Scientist: How does an antibody grip a surface crowded with glutamates, yet interrupted by an arginine and by hydrophobic side chains? That is the problem on the His/Gly/Thr/Pro-type tRNA ligase C-terminal domain-containing protein from Clostridium baratii.

The target sequence: MLIIPIGDTVEYCIEVMRCLQESGKRVTVYFEEDSLKKKMNYANKIGASNVILIGEEEIEKNEVKIKNMNSGESKDVDYKLL

The starting antibody Fv: VH: EVQLQESGPSLVKPSQTLSLTCSVTGDSRRMLSWSWIRKFPGNKLEYMGYIFFNGVIFYHPSLKSRISITRDTSKNQHYLQLSSVTTEDTATYYCANKGPIYWGEGTLVTVSA VL: DIVLTQSPATLSVTPGDSVSLSCRASQSINKVLHWYQQKSHESPRLLIKYASTSVSGIPSRFSGSGSGTDFTLSINSVETEDFGMYFCQQLYSSPLTFGGGTKLEIK

In silico complex, binder last:
Amino acid sequence: MLIIPIGDTVEYCIEVMRCLQESGKRVTVYFEEDSLKKKMNYANKIGASNVILIGEEEIEKNEVKIKNMNSGESKDVDYKLL
Amino acid sequence: EVQLQESGPSLVKPSQTLSLTCSVTGDSRRMLSWSWIRKFPGNKLEYMGYIFFNGVIFYHPSLKSRISITRDTSKNQHYLQLSSVTTEDTATYYCANKGPIYWGEGTLVTVSA
Amino acid sequence: DIVLTQSPATLSVTPGDSVSLSCRASQSINKVLHWYQQKSHESPRLLIKYASTSVSGIPSRFSGSGSGTDFTLSINSVETEDFGMYFCQQLYSSPLTFGGGTKLEIK
Repeated sequence: MLIIPIGDTVEYCIEVMRCLQESGKRVTVYFEEDSLKKKMNYANKIGASNVILIGEEEIEKNEVKIKNMNSGESKDVDYKLL
Repeated sequence: EVQLQESGPSLVKPSQTLSLTCSVTGDSRRMLSWSWIRKFPGNKLEYMGYIFFNGVIFYHPSLKSRISITRDTSKNQHYLQLSSVTTEDTATYYCANKGPIYWGEGTLVTVSA
Repeated sequence: DIVLTQSPATLSVTPGDSVSLSCRASQSINKVLHWYQQKSHESPRLLIKYASTSVSGIPSRFSGSGSGTDFTLSINSVETEDFGMYFCQQLYSSPLTFGGGTKLEIK
């Protein structure tokens, strides 16, 4: 899975990454300052079936947005339940 | 800007509990984490643990049986308790956050009989 | 645990020299590595975050590079105020760990 930060959210993204890795998931964070389109193209390039989008709204709600790269569907979830 | 300041005893006897307070001032609304780091004689740094704003806690495995990190949001403080100290716990203790790191000034704690 | 190995342990230089400090991780940590400076009797100061991202208020002579396991802190034209200890730290996996440090000292 690829975690895609939106805005100044990288600290939260890294905490989500560590939680998911401890549950056995293969996950990383996109660190470069790029457009969302470029980040999504990278997700396709590496074959990610789902991406995790984290903006400031997600931090406020203590949630993440999961987008399915095949269907295009998104939902907000508590990352601790993944 | 965020400022962090440690307070507590500078001398603790072996087998006692070391208790430190970190007071946070300034615009702390952007802090997501509250942590403790210590520096041993010889310039070795140890990340002791942190509490994340959503309740997630991590402790260094070597300390897990002896460490407690807690916070009081109404006082803008977080606390370290380290039980059963030995002379090997002599270090400078820093409070911090996890993100980019804001560091306190540090407080030397000596464990000695 | 992820071990960070810093080299050299001590680096003796003359002000005006350009230097590179190495940090090597025992396994891949992507870019989740910070660099700190600590002068005598001071708290550590964040210099570079996420391997290569600049930090506000840090002189531009400090730069970072690397990804995966091999990381470099570069200081162009060392100034007398730059002497002290330099630490790397990984935030990729618990427990969070620091390197053993590099002492930058006057020749």

Colleague: All structures and outcomes here are computed predictions, untested by experiment. H: and L: mark the antibody's heavy and light chains, numbered sequentially; unprefixed residues are the target's. Each candidate is compared with the parent sequence, the best design so far.

Scientist: Take H:N54Y with L:S93G. H:Asn54, in CDR-H2, hydrogen-bonds to Asn62 and Tyr79; L:Ser93, in CDR-L3, grazes Arg18. How does this compare with the parent sequence?

Colleague: Its predicted affinity falls short. H:Tyr54 rests on Asn62 and bonds to the Glu60 backbone, while L:Gly93's backbone bonds to Arg18. The lost asparagine bonds or glycine's flexibility could be responsible.

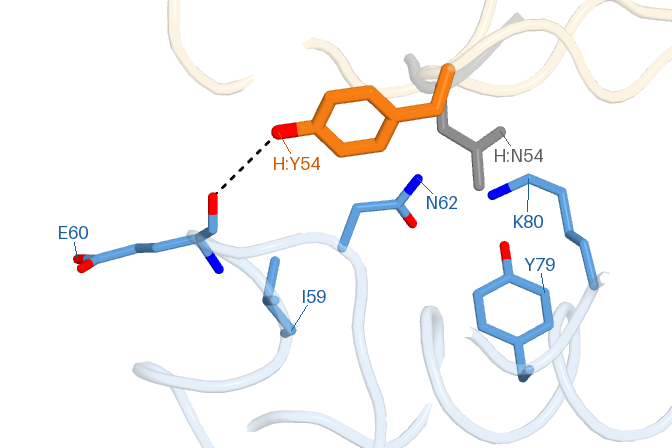
H:N54Y beside Glu60, Asn62 and Tyr79, with the old side chain gray, the new orange and target residues blue. Each close-up shows one of several predicted models, with close polar atoms joined by dashes; a bond that most other predictions lack is treated as absent in the text.

Scientist: H:Phe53 lies against Tyr12, and L:Val32, in CDR-L1, against Ile14 and Phe31. Are H:F53I and L:V32M likely to make the antibody stickier?

Colleague: No, it is predicted to be less sticky. H:Ile53 keeps Tyr12 and L:Met32 adds Met17, but the bonds from H:Tyr50 to Arg18 and H:Asn54 to Asn62 disappear. The longer methionine may nudge the interface.

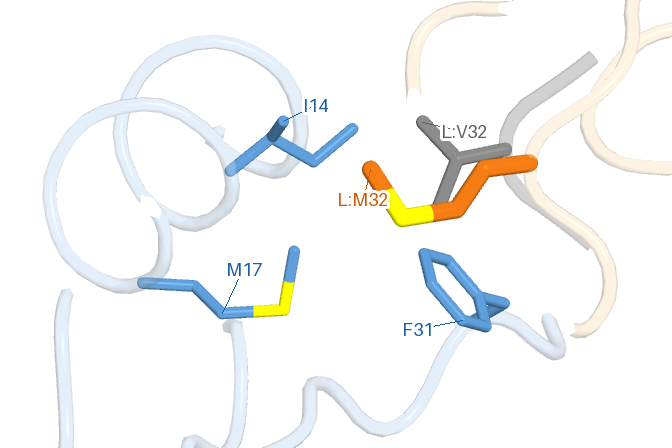
L:V32M beside Ile14, Met17 and Phe31.

Scientist: Neither H:Phe58 nor L:Thr53, both in second CDRs, makes lasting target contact. Verdict on H:F58E with L:T53Q?

Colleague: Beneficial in the model, so both enter the parent sequence. H:Glu58 forms a salt bridge with Arg18, despite nearby Glu22. L:Gln53 bonds to the Phe31 backbone and touches Glu33. Both idle positions gain polar partners, which plausibly explains the improvement.

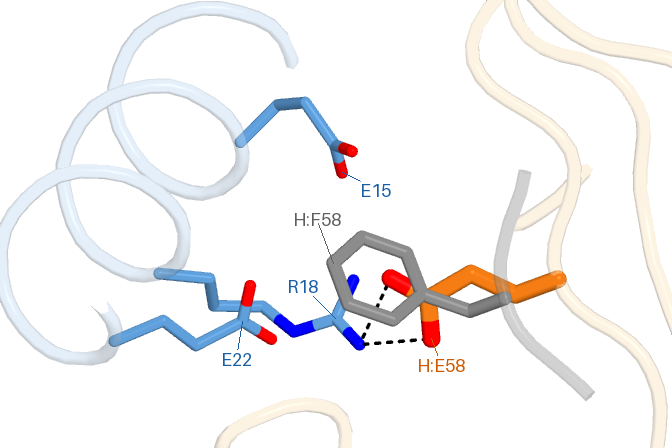
H:F58E beside Glu15, Arg18 and Glu22.

Scientist: H:Tyr50 hydrogen-bonds to Glu15 and Arg18, and H:Gly99, in CDR-H3, only skims Glu11. Should I worry that H:Y50F with H:G99Q wrecks binding?

Colleague: No, predicted binding barely moves, and the parent sequence stays. Lacking the hydroxyl, H:Phe50 loses those bonds, while H:Gln99 bonds to Glu11. The gain may offset the loss.

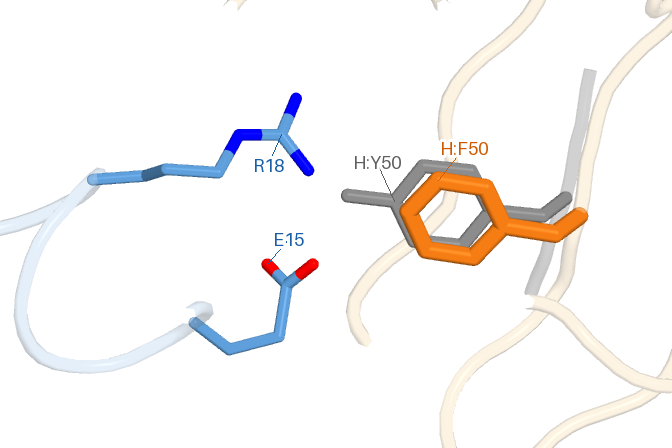
H:Y50F beside Glu15 and Arg18.

Scientist: L:Val32 touches Ile14 and Phe31; L:Ser94 bonds to Arg18. Do L:V32T and L:S94R make a poorer binder?

Colleague: No, an equivalent one by prediction. L:Thr32 keeps only Phe31. L:Arg94 forms salt bridges with Glu15 and Glu22 but crowds the positive Arg18, so repulsion and lost packing may cancel the attraction.

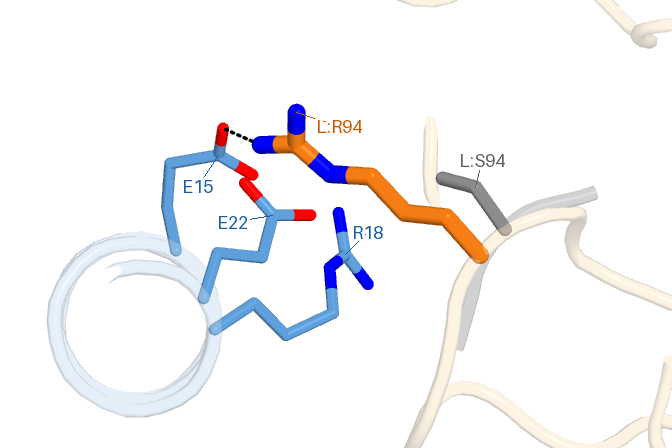
L:S94R beside Glu15, Arg18 and Glu22.

Scientist: H:Phe52 lies across Glu11, Tyr12 and Glu15, while L:Ser93 grazes Arg18. How does H:F52Y with L:S93N compare?

Colleague: It closely matches the parent sequence in computed affinity. H:Tyr52 keeps the ring's packing and bonds to Glu11 and the Tyr12 backbone, but H:Ser33 loses its Glu11 bond, suggesting a simple trade. L:Asn93 stays peripheral.

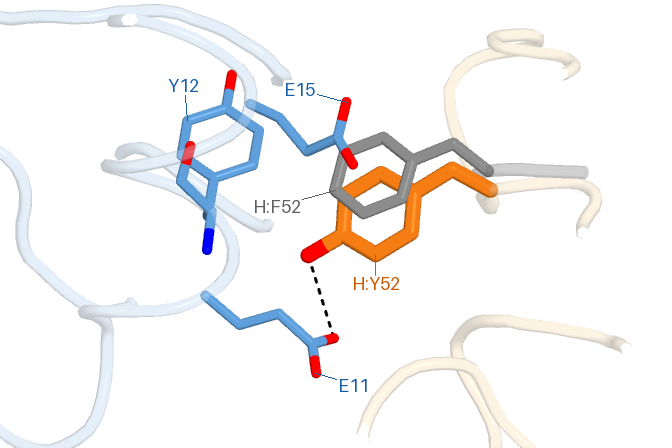
H:F52Y beside Glu11, Tyr12 and Glu15.

Scientist: H:Asn54 bonds to Asn62 and Tyr79, and L:Tyr50, in CDR-L2, covers Val10 and Phe31. Would H:N54E with L:Y50D be stickier?

Colleague: No, far less sticky in the prediction. No reliable binding pose emerges, so new contacts are unknown. Adding acids near an acidic surface, one replacing a ring on a hydrophobic patch, is a plausible cause.

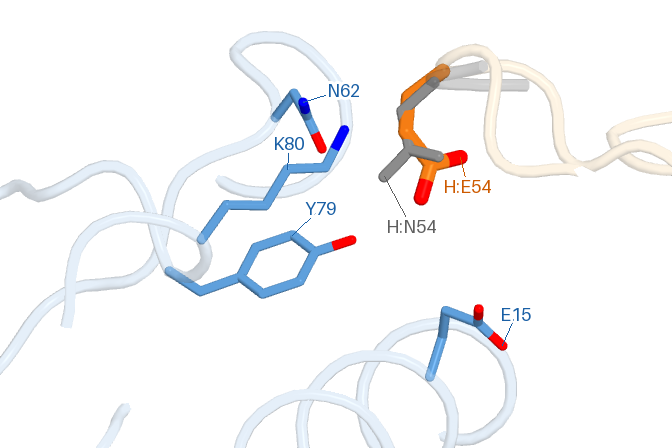
H:N54E laid onto the parent sequence's pose, beside Glu15, Asn62, Tyr79 and Lys80.

Scientist: H:Val56 brushes Glu15 and Tyr79, and L:Tyr50 still covers Val10 and Phe31. Verdict on H:V56W with L:Y50W?

Colleague: Strongly detrimental, as modelled. H:Trp56 reaches Glu22, and L:Trp50 touches Val10, Glu11 and Ile14 but leaves Phe31. H:Leu32 also loses Glu11. The bulky rings may spoil the fit, though either could dominate.

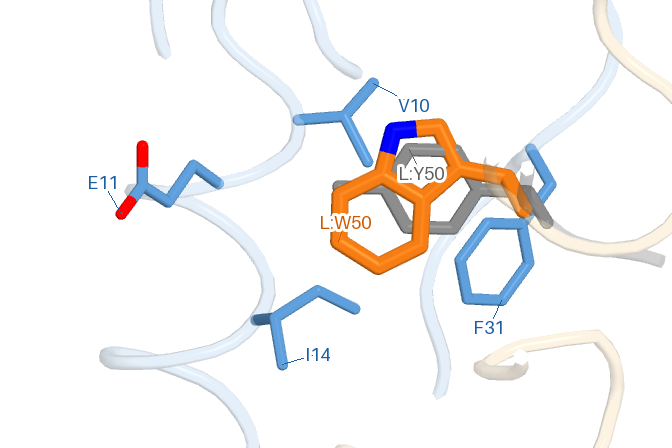
L:Y50W beside Val10, Glu11, Ile14 and Phe31.

Scientist: H:Phe52 spans Glu11, Tyr12 and Glu15; L:Tyr92 leans on Met17 and bonds to Gln21. Should H:F52L with L:Y92N worry me?

Colleague: Yes, binding is predicted to worsen sharply, with no trustworthy pose. Removing a broad aromatic surface from each chain may leave too little to seat the antibody.

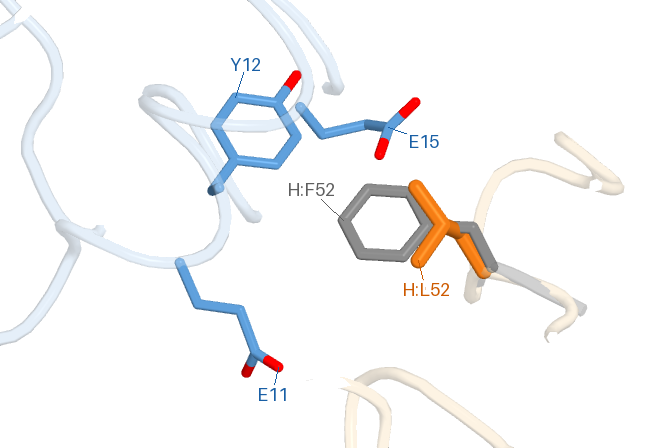
H:F52L beside Glu11, Tyr12 and Glu15.

Scientist: H:Leu32, in CDR-H1, touches Glu11 and Ile59, and L:Tyr92 engages Met17 and Gln21. Is H:L32I with L:Y92M a poorer binder?

Colleague: No, it is computed to be equivalent. H:Ile32 swaps Ile59 for Tyr12. L:Met92 keeps Met17 without the Gln21 bond, so that bond seems dispensable in this pairing.

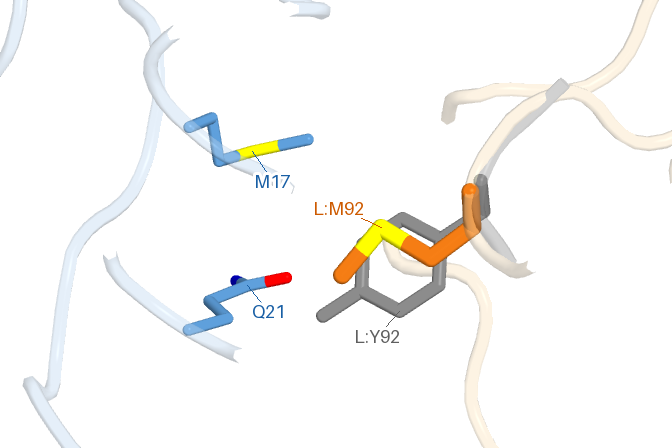
L:Y92M beside Met17 and Gln21.

Scientist: H:Tyr50 bonds to Glu15 and Arg18, while H:Val56 scarcely reaches Glu15 and Tyr79. How does H:Y50R with H:V56N compare?

Colleague: Predicted affinity is about level, so the parent sequence remains. H:Arg50 forms salt bridges with Glu11 and Glu15, and H:Asn56 bonds to Tyr12 and Asn62. However, H:Phe53 leaves Tyr12 and H:Asn54 releases Tyr79, perhaps consuming the gain.

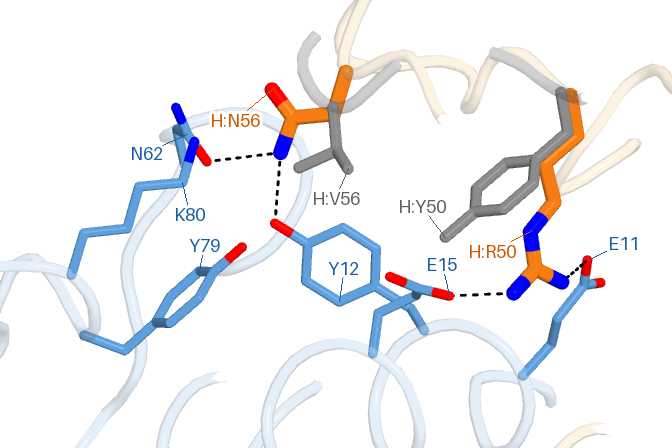
H:Y50R and H:V56N beside Glu11, Tyr12, Glu15 and Asn62, with the old binder laid onto the new pose.

Scientist: H:Met31 has no stable target contact. H:Lys98, in CDR-H3, forms a salt bridge with Glu15 but sits near Arg18. Would H:M31S with H:K98D be stickier?

Colleague: Yes, predicted stickier, and both carry forward. H:Ser31 remains uninvolved, while H:Asp98 sits near the like-charged Glu11, and H:Glu58 loses its salt bridge. Yet Arg18 gains a backbone bond from L:Leu91 and packing from L:Leu96. Removing the lysine may let Arg18 settle against the light chain, though the contacts only partly explain this result.

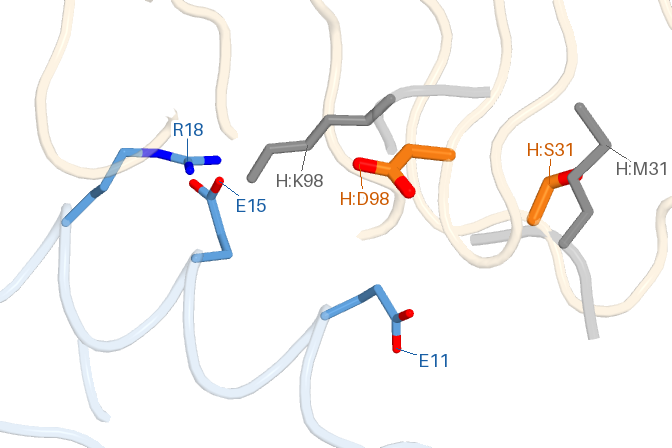
H:K98D and H:M31S, with Glu11, Glu15 and Arg18.

Scientist: L:Asn30 grazes Thr28 and Phe31, and L:Val32 meets Ile14 and Phe31. Verdict on L:N30S with L:V32I?

Colleague: Neutral in the model. L:Ser30 just brushes Phe31, and L:Ile32 adds Met17 to valine's contacts. Reaching further into this patch apparently offers little.

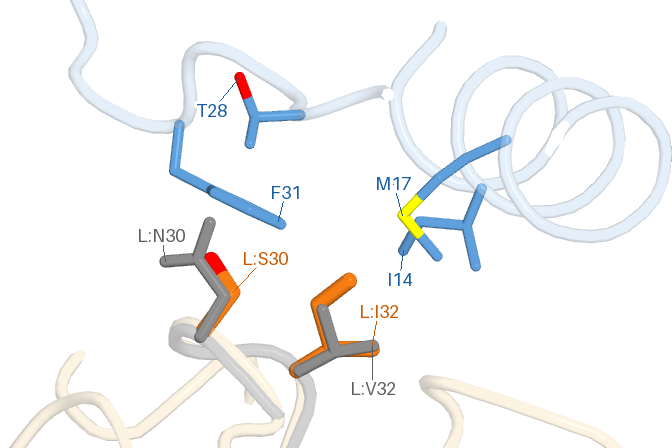
L:V32I and L:N30S beside Ile14, Met17, Thr28 and Phe31.

Scientist: H:Asn54 still bonds to Asn62 and Tyr79, and L:Tyr92 holds Met17 and Gln21. Could H:N54Y with L:Y92L wreck binding?

Colleague: Yes, predicted binding is much worse. H:Tyr54 again finds Asn62 and the Glu60 backbone, while L:Leu92 keeps only Met17. Methionine also lost the Gln21 bond without a predicted penalty, so leucine's branched shape or the accompanying edit may matter.

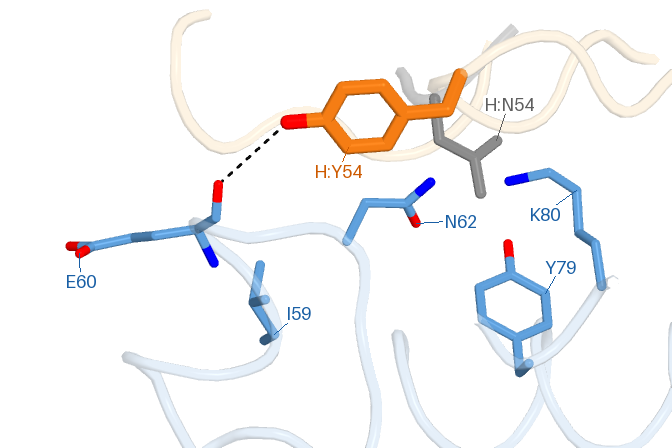
H:N54Y beside Glu60, Asn62 and Tyr79.

Scientist: H:Phe52 now rests on Tyr12 and Glu15, with L:Ser93 at the edge of Arg18. Is H:F52N with L:S93L a poorer binder?

Colleague: Yes, poorer by prediction. H:Asn52 bonds to Glu15, but the ring's packing goes, as does H:Tyr50's bond to Glu15. L:Leu93 hardly engages Arg18 or Gln21. Together with the leucine and tyrosine candidates, this suggests H:52 prefers an aromatic ring.

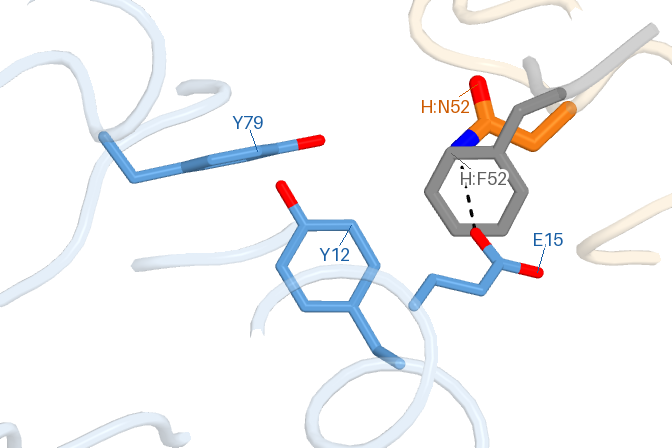
H:F52N beside Tyr12, Glu15 and Tyr79.

Scientist: H:Phe53 touches Tyr12 and Ile59, next to H:Asn54 on Asn62 and Tyr79. How does H:F53I with H:N54Y compare?

Colleague: It is predicted to outperform the parent sequence and replaces it. H:Ile53 keeps Tyr12, and H:Tyr54 rests on Asn62 while bonding to the Ile59 and Glu60 backbones. H:Phe52 and H:Gly99 also regain Glu11. Each edit appeared in losing candidates, so context matters: the smaller isoleucine may make room for tyrosine, or their earlier partners may have caused those losses.

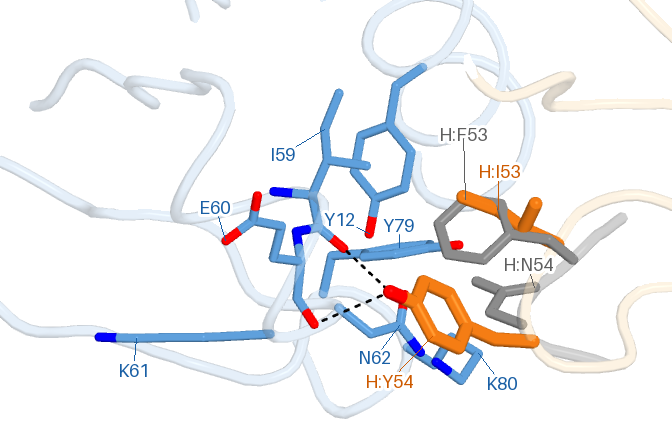
H:N54Y and H:F53I beside Tyr12, Ile59, Glu60 and Asn62.

Scientist: H:Tyr50 bonds to Glu15 and Arg18, and L:Gln53 to the Phe31 backbone. Would H:Y50K with L:Q53V be stickier?

Colleague: No, far less sticky as modelled. H:Lys50 pairs with Glu15 but sits near Arg18, and L:Val53 cannot supply glutamine's bond. The pose shifts, moving H:Leu32 and H:Ser33 from Glu11 to Glu15. Arginine was tolerated at H:50, so positive charge alone seems an insufficient explanation.

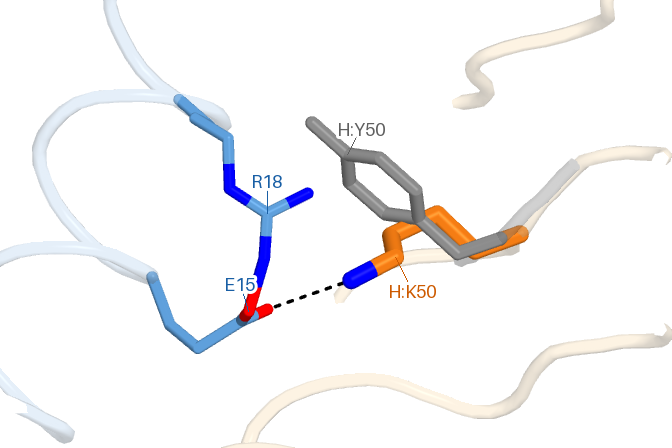
H:Y50K beside Glu15 and Arg18, with the old binder laid onto the new pose.

Scientist: Which design comes out best overall?

Colleague: The one carrying H:M31S, H:F53I, H:N54Y, H:F58E, H:K98D and L:T53Q. It is predicted to bind far better than the start, with a confidently modelled interface.

Its sequence: VH: EVQLQESGPSLVKPSQTLSLTCSVTGDSRRSLSWSWIRKFPGNKLEYMGYIFIYGVIEYHPSLKSRISITRDTSKNQHYLQLSSVTTEDTATYYCANDGPIYWGEGTLVTVSA VL: DIVLTQSPATLSVTPGDSVSLSCRASQSINKVLHWYQQKSHESPRLLIKYASQSVSGIPSRFSGSGSGTDFTLSINSVETEDFGMYFCQQLYSSPLTFGGGTKLEIK

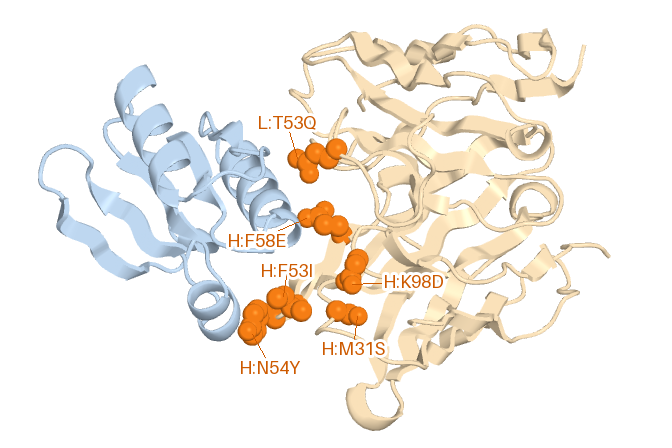
The final complex, with the target pale blue, the binder pale orange and side chains differing from the start as orange spheres.

Scientist: So what does this target want from a binder?

Colleague: The predictions favor close packing along the helix bearing Glu11, Tyr12 and Glu15. That means an aromatic ring at H:52 and hydrophobic side chains at H:32 and H:53, with H:Ser33 bonding to Glu11 and H:Tyr50 to Glu15 and Arg18. On the light chain, they favor L:Tyr50 and a modest hydrophobic residue at L:32 over Val10, Ile14 and Phe31, and tyrosine or methionine at L:92 against Met17.

At the edges, they favor side chains that can hydrogen-bond to the target backbone: L:Gln53, and H:Tyr54 when paired with H:Ile53. H:Arg29 adds a salt bridge to Asp8.

Charge needs care, because Arg18 sits among the glutamates. Candidates adding arginines gain salt bridges without predicted benefit, while the best design has acids at H:58 and H:98. The predictions disfavor candidates that strip the ring from H:52, put aspartate or tryptophan at L:50, put asparagine or leucine at L:92, or combine H:Lys50 with L:Val53. Since every candidate pairs edits, these preferences for individual positions remain inferences.